# A minibinder on Host attachment protein, one variant at a time

The target is Host attachment protein from Paracoccaceae, shown here as a sequence that may be one domain of it.

Target sequence: MVREGMKTRRNMILVAAERDLRLLVADGSDEPIKELRHVRAADLDRAASDGLRLGRFPKLIADFVESEWRKGGYDRLTLVAGAQMLRDMRQELPDRLRDRIAAVLDREMIDRPLRDIAGQLRAVHAI

Starting minibinder sequence: QRFTLRDDDAAANLPPAVRARLTEDRVIERLIFLFRVDDDEIARADARVIGVSKLDGEYYASFLVRDRRTGDERTFAMPIN

Nothing here has been measured in a laboratory: the structures are computed, and each effect is called from how a structure prediction model rates the interface.

## Variant 1: p.Phe33His/p.Asp56Glu

Our first variant changes Phe33, in the binder's second helix, and Asp56, in a loop. It is a poorer predicted binder than the starting design, which remains the reference. In that design, Phe33 lies against the target's Ala83 and Arg87, and its backbone hydrogen-bonds to Arg90. Asp56 forms salt bridges with the target's Arg107 and Arg112. For the variant, the model cannot settle on a placement, so we have no new contacts to read. Histidine is smaller and more polar than phenylalanine, which may suit this spot less well, but the pair cannot be separated here.

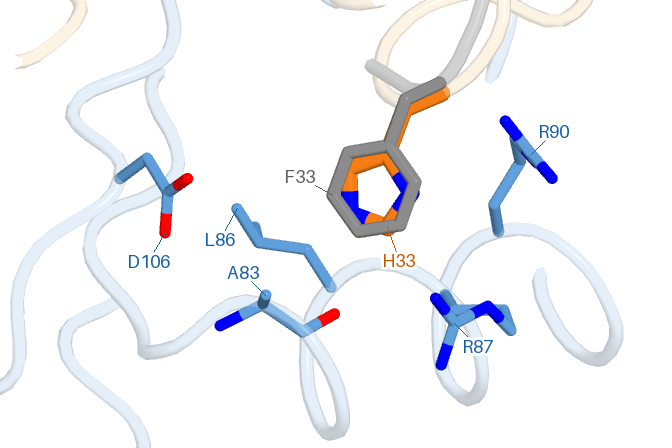
Close-up of p.Phe33His, laid onto the earlier design's pose, with the old side chain in gray, the new one in orange and the target's Ala83, Leu86, Arg87, Arg90 and Asp106 in blue. Here and below, any dashes link polar atoms that lie close in one sampled model; a bond that most other predictions lack is treated as absent in the text.

## Variant 2: p.Arg6Thr/p.Arg74Lys

Now two arginines on binder strands are replaced, one in the first strand and one in the fourth. The modelled interaction gets much stronger, and this variant becomes the reference, carrying both substitutions forward. Yet the contacts at the two sites hardly move. Residue 6 has no lasting contact with the target before or after, and residue 74 only grazes the target's Ile101 and Ala102 either way. What changes is the binder's second helix: Phe33 now also reaches the target's Gln84, its backbone hydrogen bond passes from Arg90 to Arg87, and Leu34 trades Val104 for Ala83. The local contacts do not tell us why.

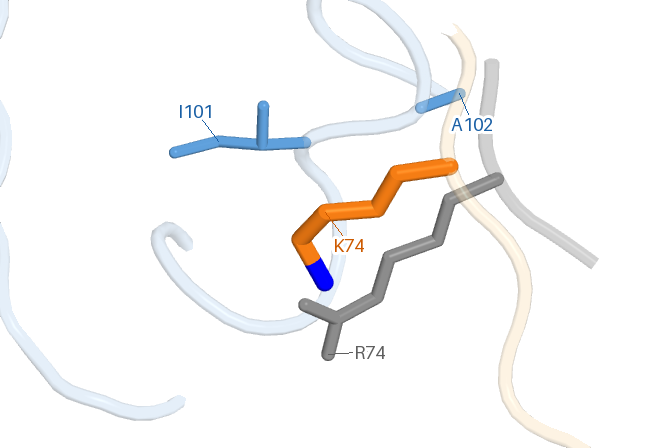
Close-up of p.Arg74Lys, with the target's Ile101 and Ala102.

## Variant 3: p.Val52Phe/p.Glu58Tyr

Here both substitutions fall on the binder's central strands, at Val52 and Glu58. The result is a far poorer predicted binder, so the reference stays. Phe52 gains a good deal, lying along the target's Ile101 to Val104 and pairing with Val104 through its backbone, where Val52 had only brushed Ala123. Glu58, however, held a salt bridge with the target's Arg107, and Tyr58 finds no lasting partner. The whole pose shifts, and Phe33 loses Ala83, Gln84 and its backbone bond to Arg87. One inference is that the bulky Phe52 fits only by displacing the rest.

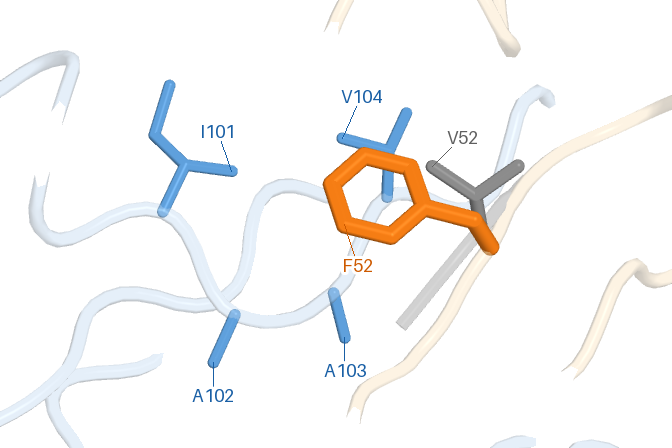
Close-up of p.Val52Phe, with the old binder laid onto the new pose and the target's Ile101, Ala102, Ala103 and Val104.

## Variant 4: p.Phe33Arg/p.Thr75Tyr

We return to Phe33, this time together with Thr75 in the fourth strand. The pair is predicted to be very harmful, and the reference is unchanged. In the reference, Phe33 rests on the target's Ala83, Gln84 and Arg87, while Thr75 pairs backbone to backbone with Ala102 and Val104 and touches Ala103. With both replaced, the model finds no placement it trusts. Arg33 would bring a positive charge towards the target's own Arg87, a likely source of repulsion, although Tyr75 may share the blame.

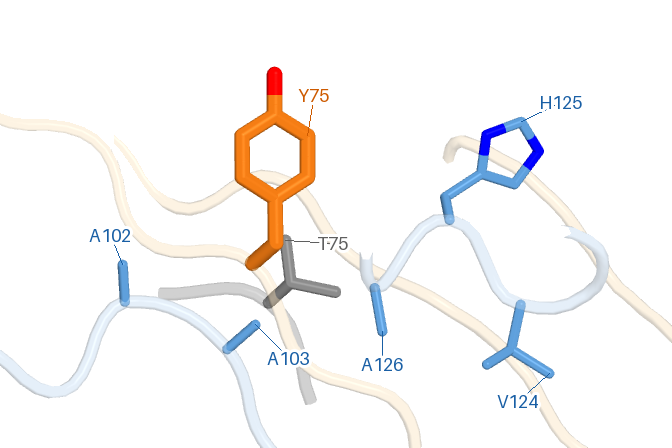
Close-up of p.Thr75Tyr, with the target's Ala102, Ala103, Val124, His125 and Ala126.

## Variant 5: p.Arg36Gly

A single substitution this time, in the loop just after the second helix. On its own, p.Arg36Gly makes a far poorer predicted binder, and the reference holds. Arg36 sits uncomfortably near the target's Arg87, like charge facing like, but it also hydrogen-bonds to Gln91. Gly36 merely skims Arg90. The neighbouring helix moves too: Phe33 loses Gln84 and its backbone bond to Arg87, and Leu34 swaps Ala83 for Val104. Glycine has no side chain with which to keep the Gln91 bond, and that loss probably outweighs any relief from the charge clash.

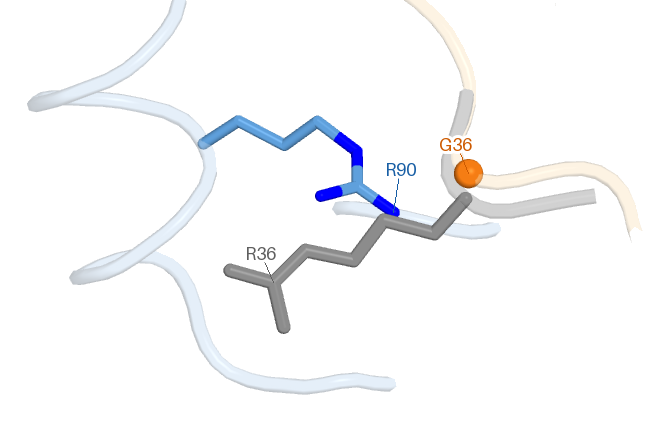
Close-up of p.Arg36Gly, with the old binder laid onto the new pose and the target's Arg90.

## Variant 6: p.Arg30Leu/p.Tyr60Arg

This variant removes an arginine from the second helix and puts one into the third strand. The modelled interaction becomes far weaker, and the reference stays put. Before the change, Arg30 forms a salt bridge with the target's Asp106, and Tyr60 lies against Arg107. Afterwards there is no trustworthy placement. Charge offers a plausible reason: Leu30 cannot pair with Asp106, and Arg60 would approach another arginine. Which substitution matters more remains open.

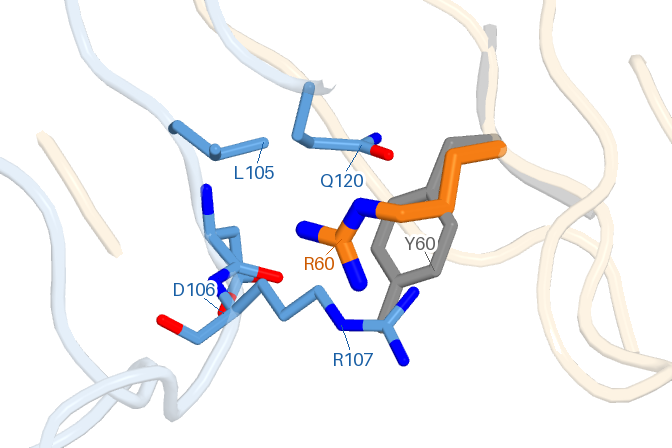
Close-up of p.Tyr60Arg, laid onto the earlier design's pose, with the target's Leu105, Asp106, Arg107 and Gln120.

## Variant 7: p.Gly51Glu/p.Thr75His

Gly51 in the second strand and Thr75 in the fourth are replaced together. Despite what we are about to see at residue 75, this is a far poorer predicted binder, and the reference remains. His75 keeps the backbone pairing with the target's Ala102 and Val104 and the contact with Ala103, then adds His125 and a side-chain hydrogen bond to the backbone of Val124. Glu51 only skims Ala123. Meanwhile the second helix resettles: Phe33 gives up Gln84, and its backbone bond returns from Arg87 to Arg90. The contacts at the two sites do not explain the loss; the shifted helix is a clue, not a proof.

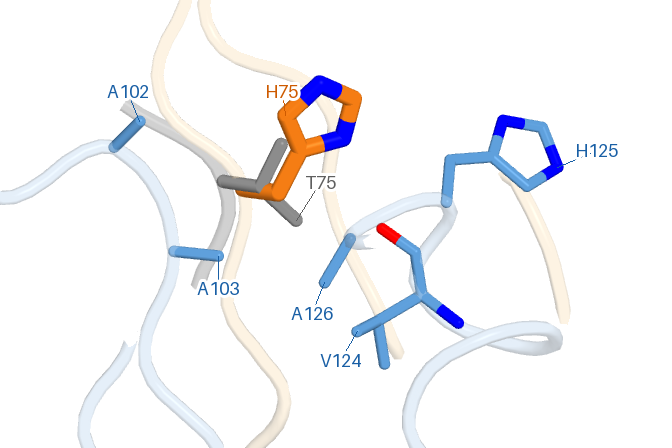
Close-up of p.Thr75His, with the target's Ala102, Ala103, Val124, His125 and Ala126.

## Variant 8: p.Arg30Tyr/p.Leu34Phe

Both substitutions put an aromatic ring in the second helix. They are predicted to be strongly harmful as a pair, so we keep the reference. Tyr30 still hydrogen-bonds to the target's Asp106, but the salt bridge made by Arg30 is gone. Phe34 holds on to Leu86 and gains Val104, while losing Ala83 and Asp106. Phe33 again loses Gln84 and its backbone bond to Arg87. Tyrosine cannot supply the positive charge that Asp106 had opposite it, which may be part of the cost; the larger ring at 34 may be another.

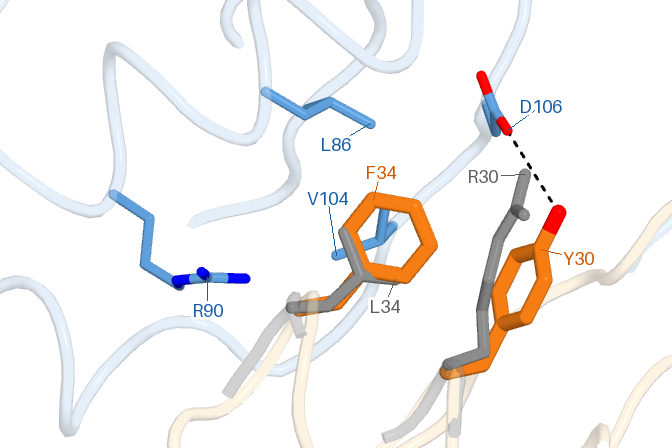
Close-up of p.Leu34Phe and p.Arg30Tyr, with the old binder laid onto the new pose and the target's Leu86, Arg90, Val104 and Asp106.

## Variant 9: p.Ile32Ala/p.Ser62Thr

One substitution is in the second helix, the other in the third strand. Together they give a better predicted binder, which becomes the reference with both changes kept. Residue 32 has no lasting target contact in either form. Thr62 does what Ser62 did, with a side-chain hydrogen bond to the backbone of the target's Val124 and contact with Val124 itself. Nearby, Asp56 gains a salt bridge with Arg107, and Leu55 meets Gln120. Since alanine generally suits helices and threonine suits strands, a steadier binder fold is a reasonable guess.

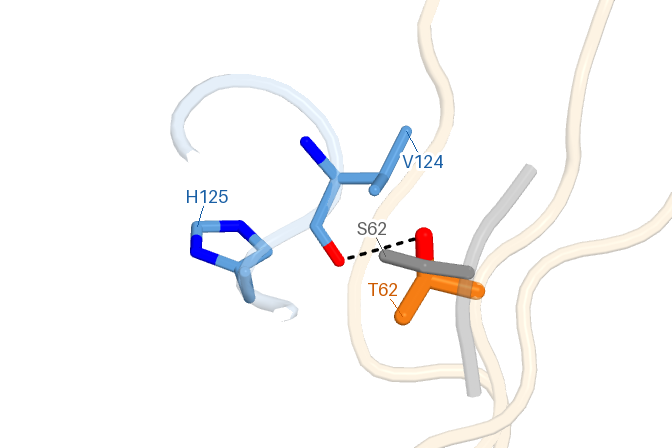
Close-up of p.Ser62Thr, with the target's Val124 and His125.

## Variant 10: p.Ala61Val

Next door to residue 62, Ala61 in the third strand becomes valine. The substitution is predicted to be harmless, with about the same result as before, so the reference is not replaced. Neither side chain makes lasting contact with the target. Two small nonpolar groups away from the interface give little reason to expect a difference.

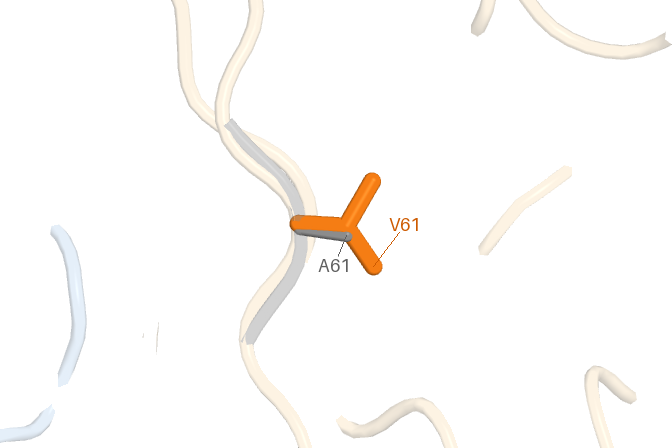
Close-up of p.Ala61Val, with no target residue near enough to be drawn.

## Variant 11: p.Val37Leu

Val37 sits in the loop that follows the second helix. Replacing it with leucine is predicted to be helpful, and the variant becomes the reference, with Leu37 carried forward. Neither residue has a lasting contact with the target, so the interface does not account for the gain. Leucine is slightly larger and may fill space within the binder better, but that is only a guess.

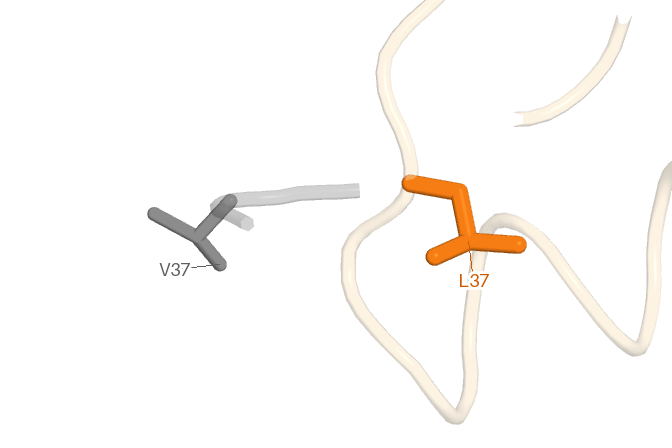
Close-up of p.Val37Leu, with the old binder laid onto the new pose and no target residue near enough to be drawn.

## Variant 12: p.Phe33Leu/p.Ala77Thr

Phe33 changes again, alongside Ala77 in the fourth strand. The modelled interaction gets far weaker, and the reference survives. Leu33 makes no lasting contact, where Phe33 had met the target's Ala83, Gln84 and Arg87. Thr77 keeps Val124 but loses Leu105 and the backbone pairing with Val104 and Asp106. The binder now sits differently on the target. Leucine is nonpolar but lacks the flat aromatic ring, which may be what this spot needs; Thr77 could also contribute.

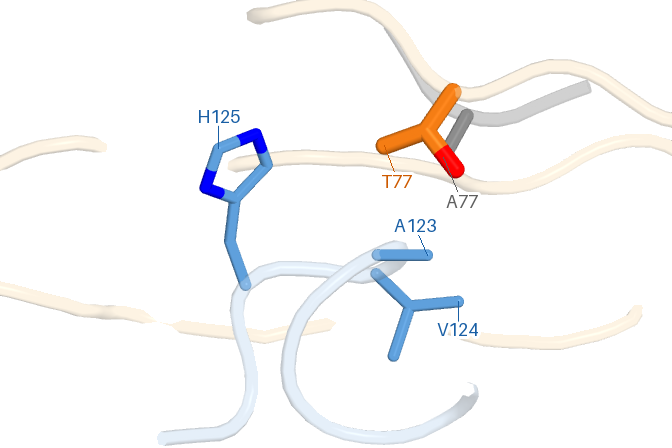
Close-up of p.Ala77Thr, with the old binder laid onto the new pose and the target's Ala123, Val124 and His125.

## Variant 13: p.Ala32Gly/p.Ala77Ser

Two alanines become still plainer or slightly more polar: Ala32 in the helix, Ala77 in the strand. This is a far poorer predicted binder, and the reference stands. Curiously, Ser77 keeps every contact of Ala77, and Gly32 brushes the target's Arg87 just as Ala32 did. The losses are elsewhere, including Ser53's bond to the backbone of Ala123 and Tyr60's contact with Leu105. Glycine tends to loosen helices, so a less firmly held helix is one possible reason.

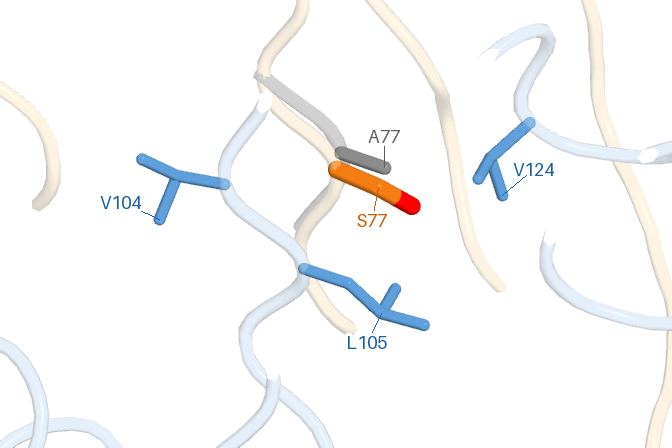
Close-up of p.Ala77Ser, with the target's Val104, Leu105 and Val124.

## Variant 14: p.Thr62Asp

Thr62 is replaced by aspartate, with nothing else altered. This one substitution is predicted to be very harmful, leaving the reference as it was. Thr62 hydrogen-bonds to the backbone of the target's Val124 and nestles against Val124 and His125. With Asp62, no convincing placement emerges. A negative charge beside nonpolar Val124 is probably poorly accommodated.

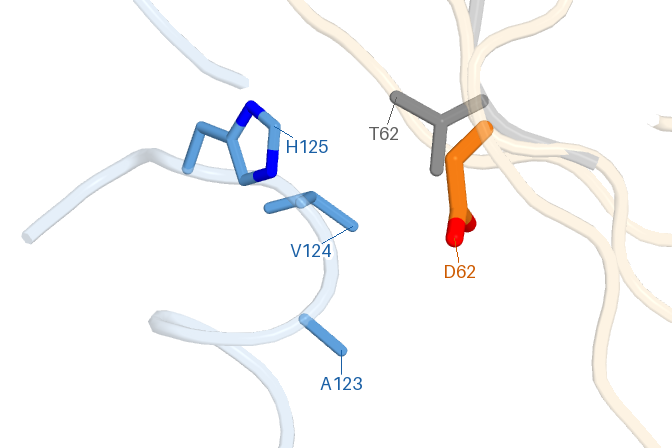
Close-up of p.Thr62Asp, with the target's Ala123, Val124 and His125.

## Variant 15: p.Ala32Thr/p.Met78Thr

Threonine enters twice, at 32 in the helix and at 78 in the fourth strand. Taken together, the two make a far poorer predicted binder, and the reference does not change. Thr78 actually gains a hydrogen bond and closer contact with the target's Asp106, which Met78 scarcely met. But Phe33 loses Gln84, Arg36 loses its contact with Gln91, and Ala77 loses Leu105. Threonine is less at home in a helix than alanine, so Thr32 may be disturbing the segment that carries Phe33 and Arg36.

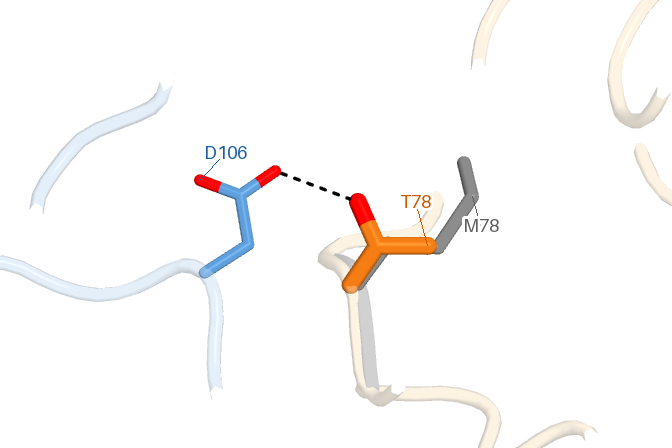
Close-up of p.Met78Thr, with the target's Asp106.

## Variant 16: p.Asp56Glu

Here is a substitution from the first variant, now tested alone on the current reference. It is predicted to make next to no difference, so Asp56 stays. Glu56 keeps the salt bridges with the target's Arg107 and Arg112 and the hydrogen bond to Gln120, though it also comes near Asp116, another negative charge. Keeping the same charge seems to be enough. This makes Phe33His the likelier culprit in variant 1, with the caution that the background has since changed.

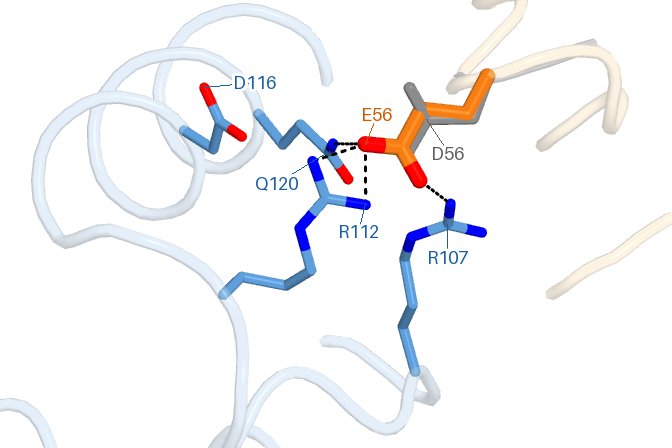
Close-up of p.Asp56Glu, with the target's Arg107, Arg112, Asp116 and Gln120.

## Variant 17: p.Thr62Lys/p.Lys74Trp

Thr62 becomes lysine while Lys74, in the fourth strand, becomes tryptophan. The modelled interaction is far weaker, and the reference is retained. Lys62 lies along the target's Ala123 and Val124 but loses His125 and the hydrogen bond to the backbone of Val124. Trp74 only grazes Ile101 and Ala102, whereas Lys74 rested on Ala102. Lysine's long charged chain is a poor stand-in for compact threonine, though Trp74 may add to the harm.

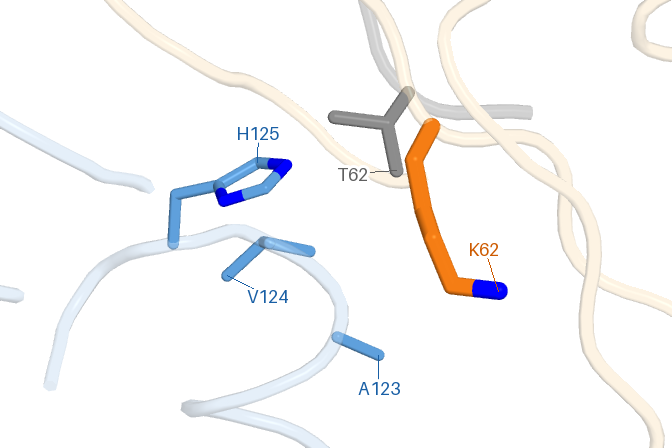
Close-up of p.Thr62Lys, with the target's Ala123, Val124 and His125.

## The best design

The overall best is the reference set by variant 11. It carries Thr6, Ala32, Leu37, Thr62 and Lys74, and is a far better predicted binder than the starting design.

Best sequence: QRFTLTDDDAAANLPPAVRARLTEDRVIERLAFLFRLDDDEIARADARVIGVSKLDGEYYATFLVRDRRTGDEKTFAMPIN

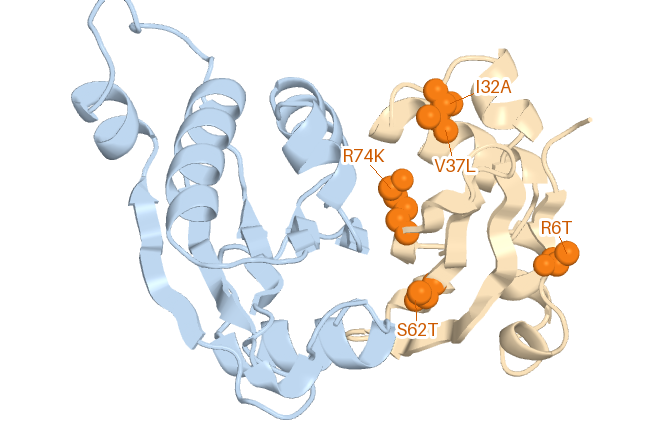
The whole final complex, with the target in pale blue, the binder in pale orange and the side chains that differ from the start as orange spheres.

## What this target wants from a binder

The predictions favor a phenylalanine at binder position 33, against the target's Ala83, Gln84 and Arg87. Histidine, arginine and leucine all did worse there, though always with a second substitution. Beside it, the predictions favor arginine at 36, the clearest loop requirement because glycine failed alone. Arginine at 30 suits Asp106, but its replacements were only tried in pairs.

Position 62 calls for a small side chain that can hydrogen-bond to the backbone of Val124. Threonine and serine both do this; aspartate failed alone, and lysine failed in a pair, so charge is best avoided. At 56, a negative charge facing Arg107 and Arg112 matters more than its exact length. Glu58 also pairs with Arg107, but its loss was never tested alone.

The fourth strand, through Thr75 and Ala77, lines up with the target's backbone from Ala102 to Asp106. Its substitutions all came in pairs, so the advice to keep these residues small is tentative. So is the preference for alanine at 32, where glycine and threonine fared badly in company.

Two broader habits follow. Extra contacts at one site do not guarantee a better prediction, as Phe52, His75 and Thr78 show. And residues away from the target still count: Leu37 improved the prediction without touching it.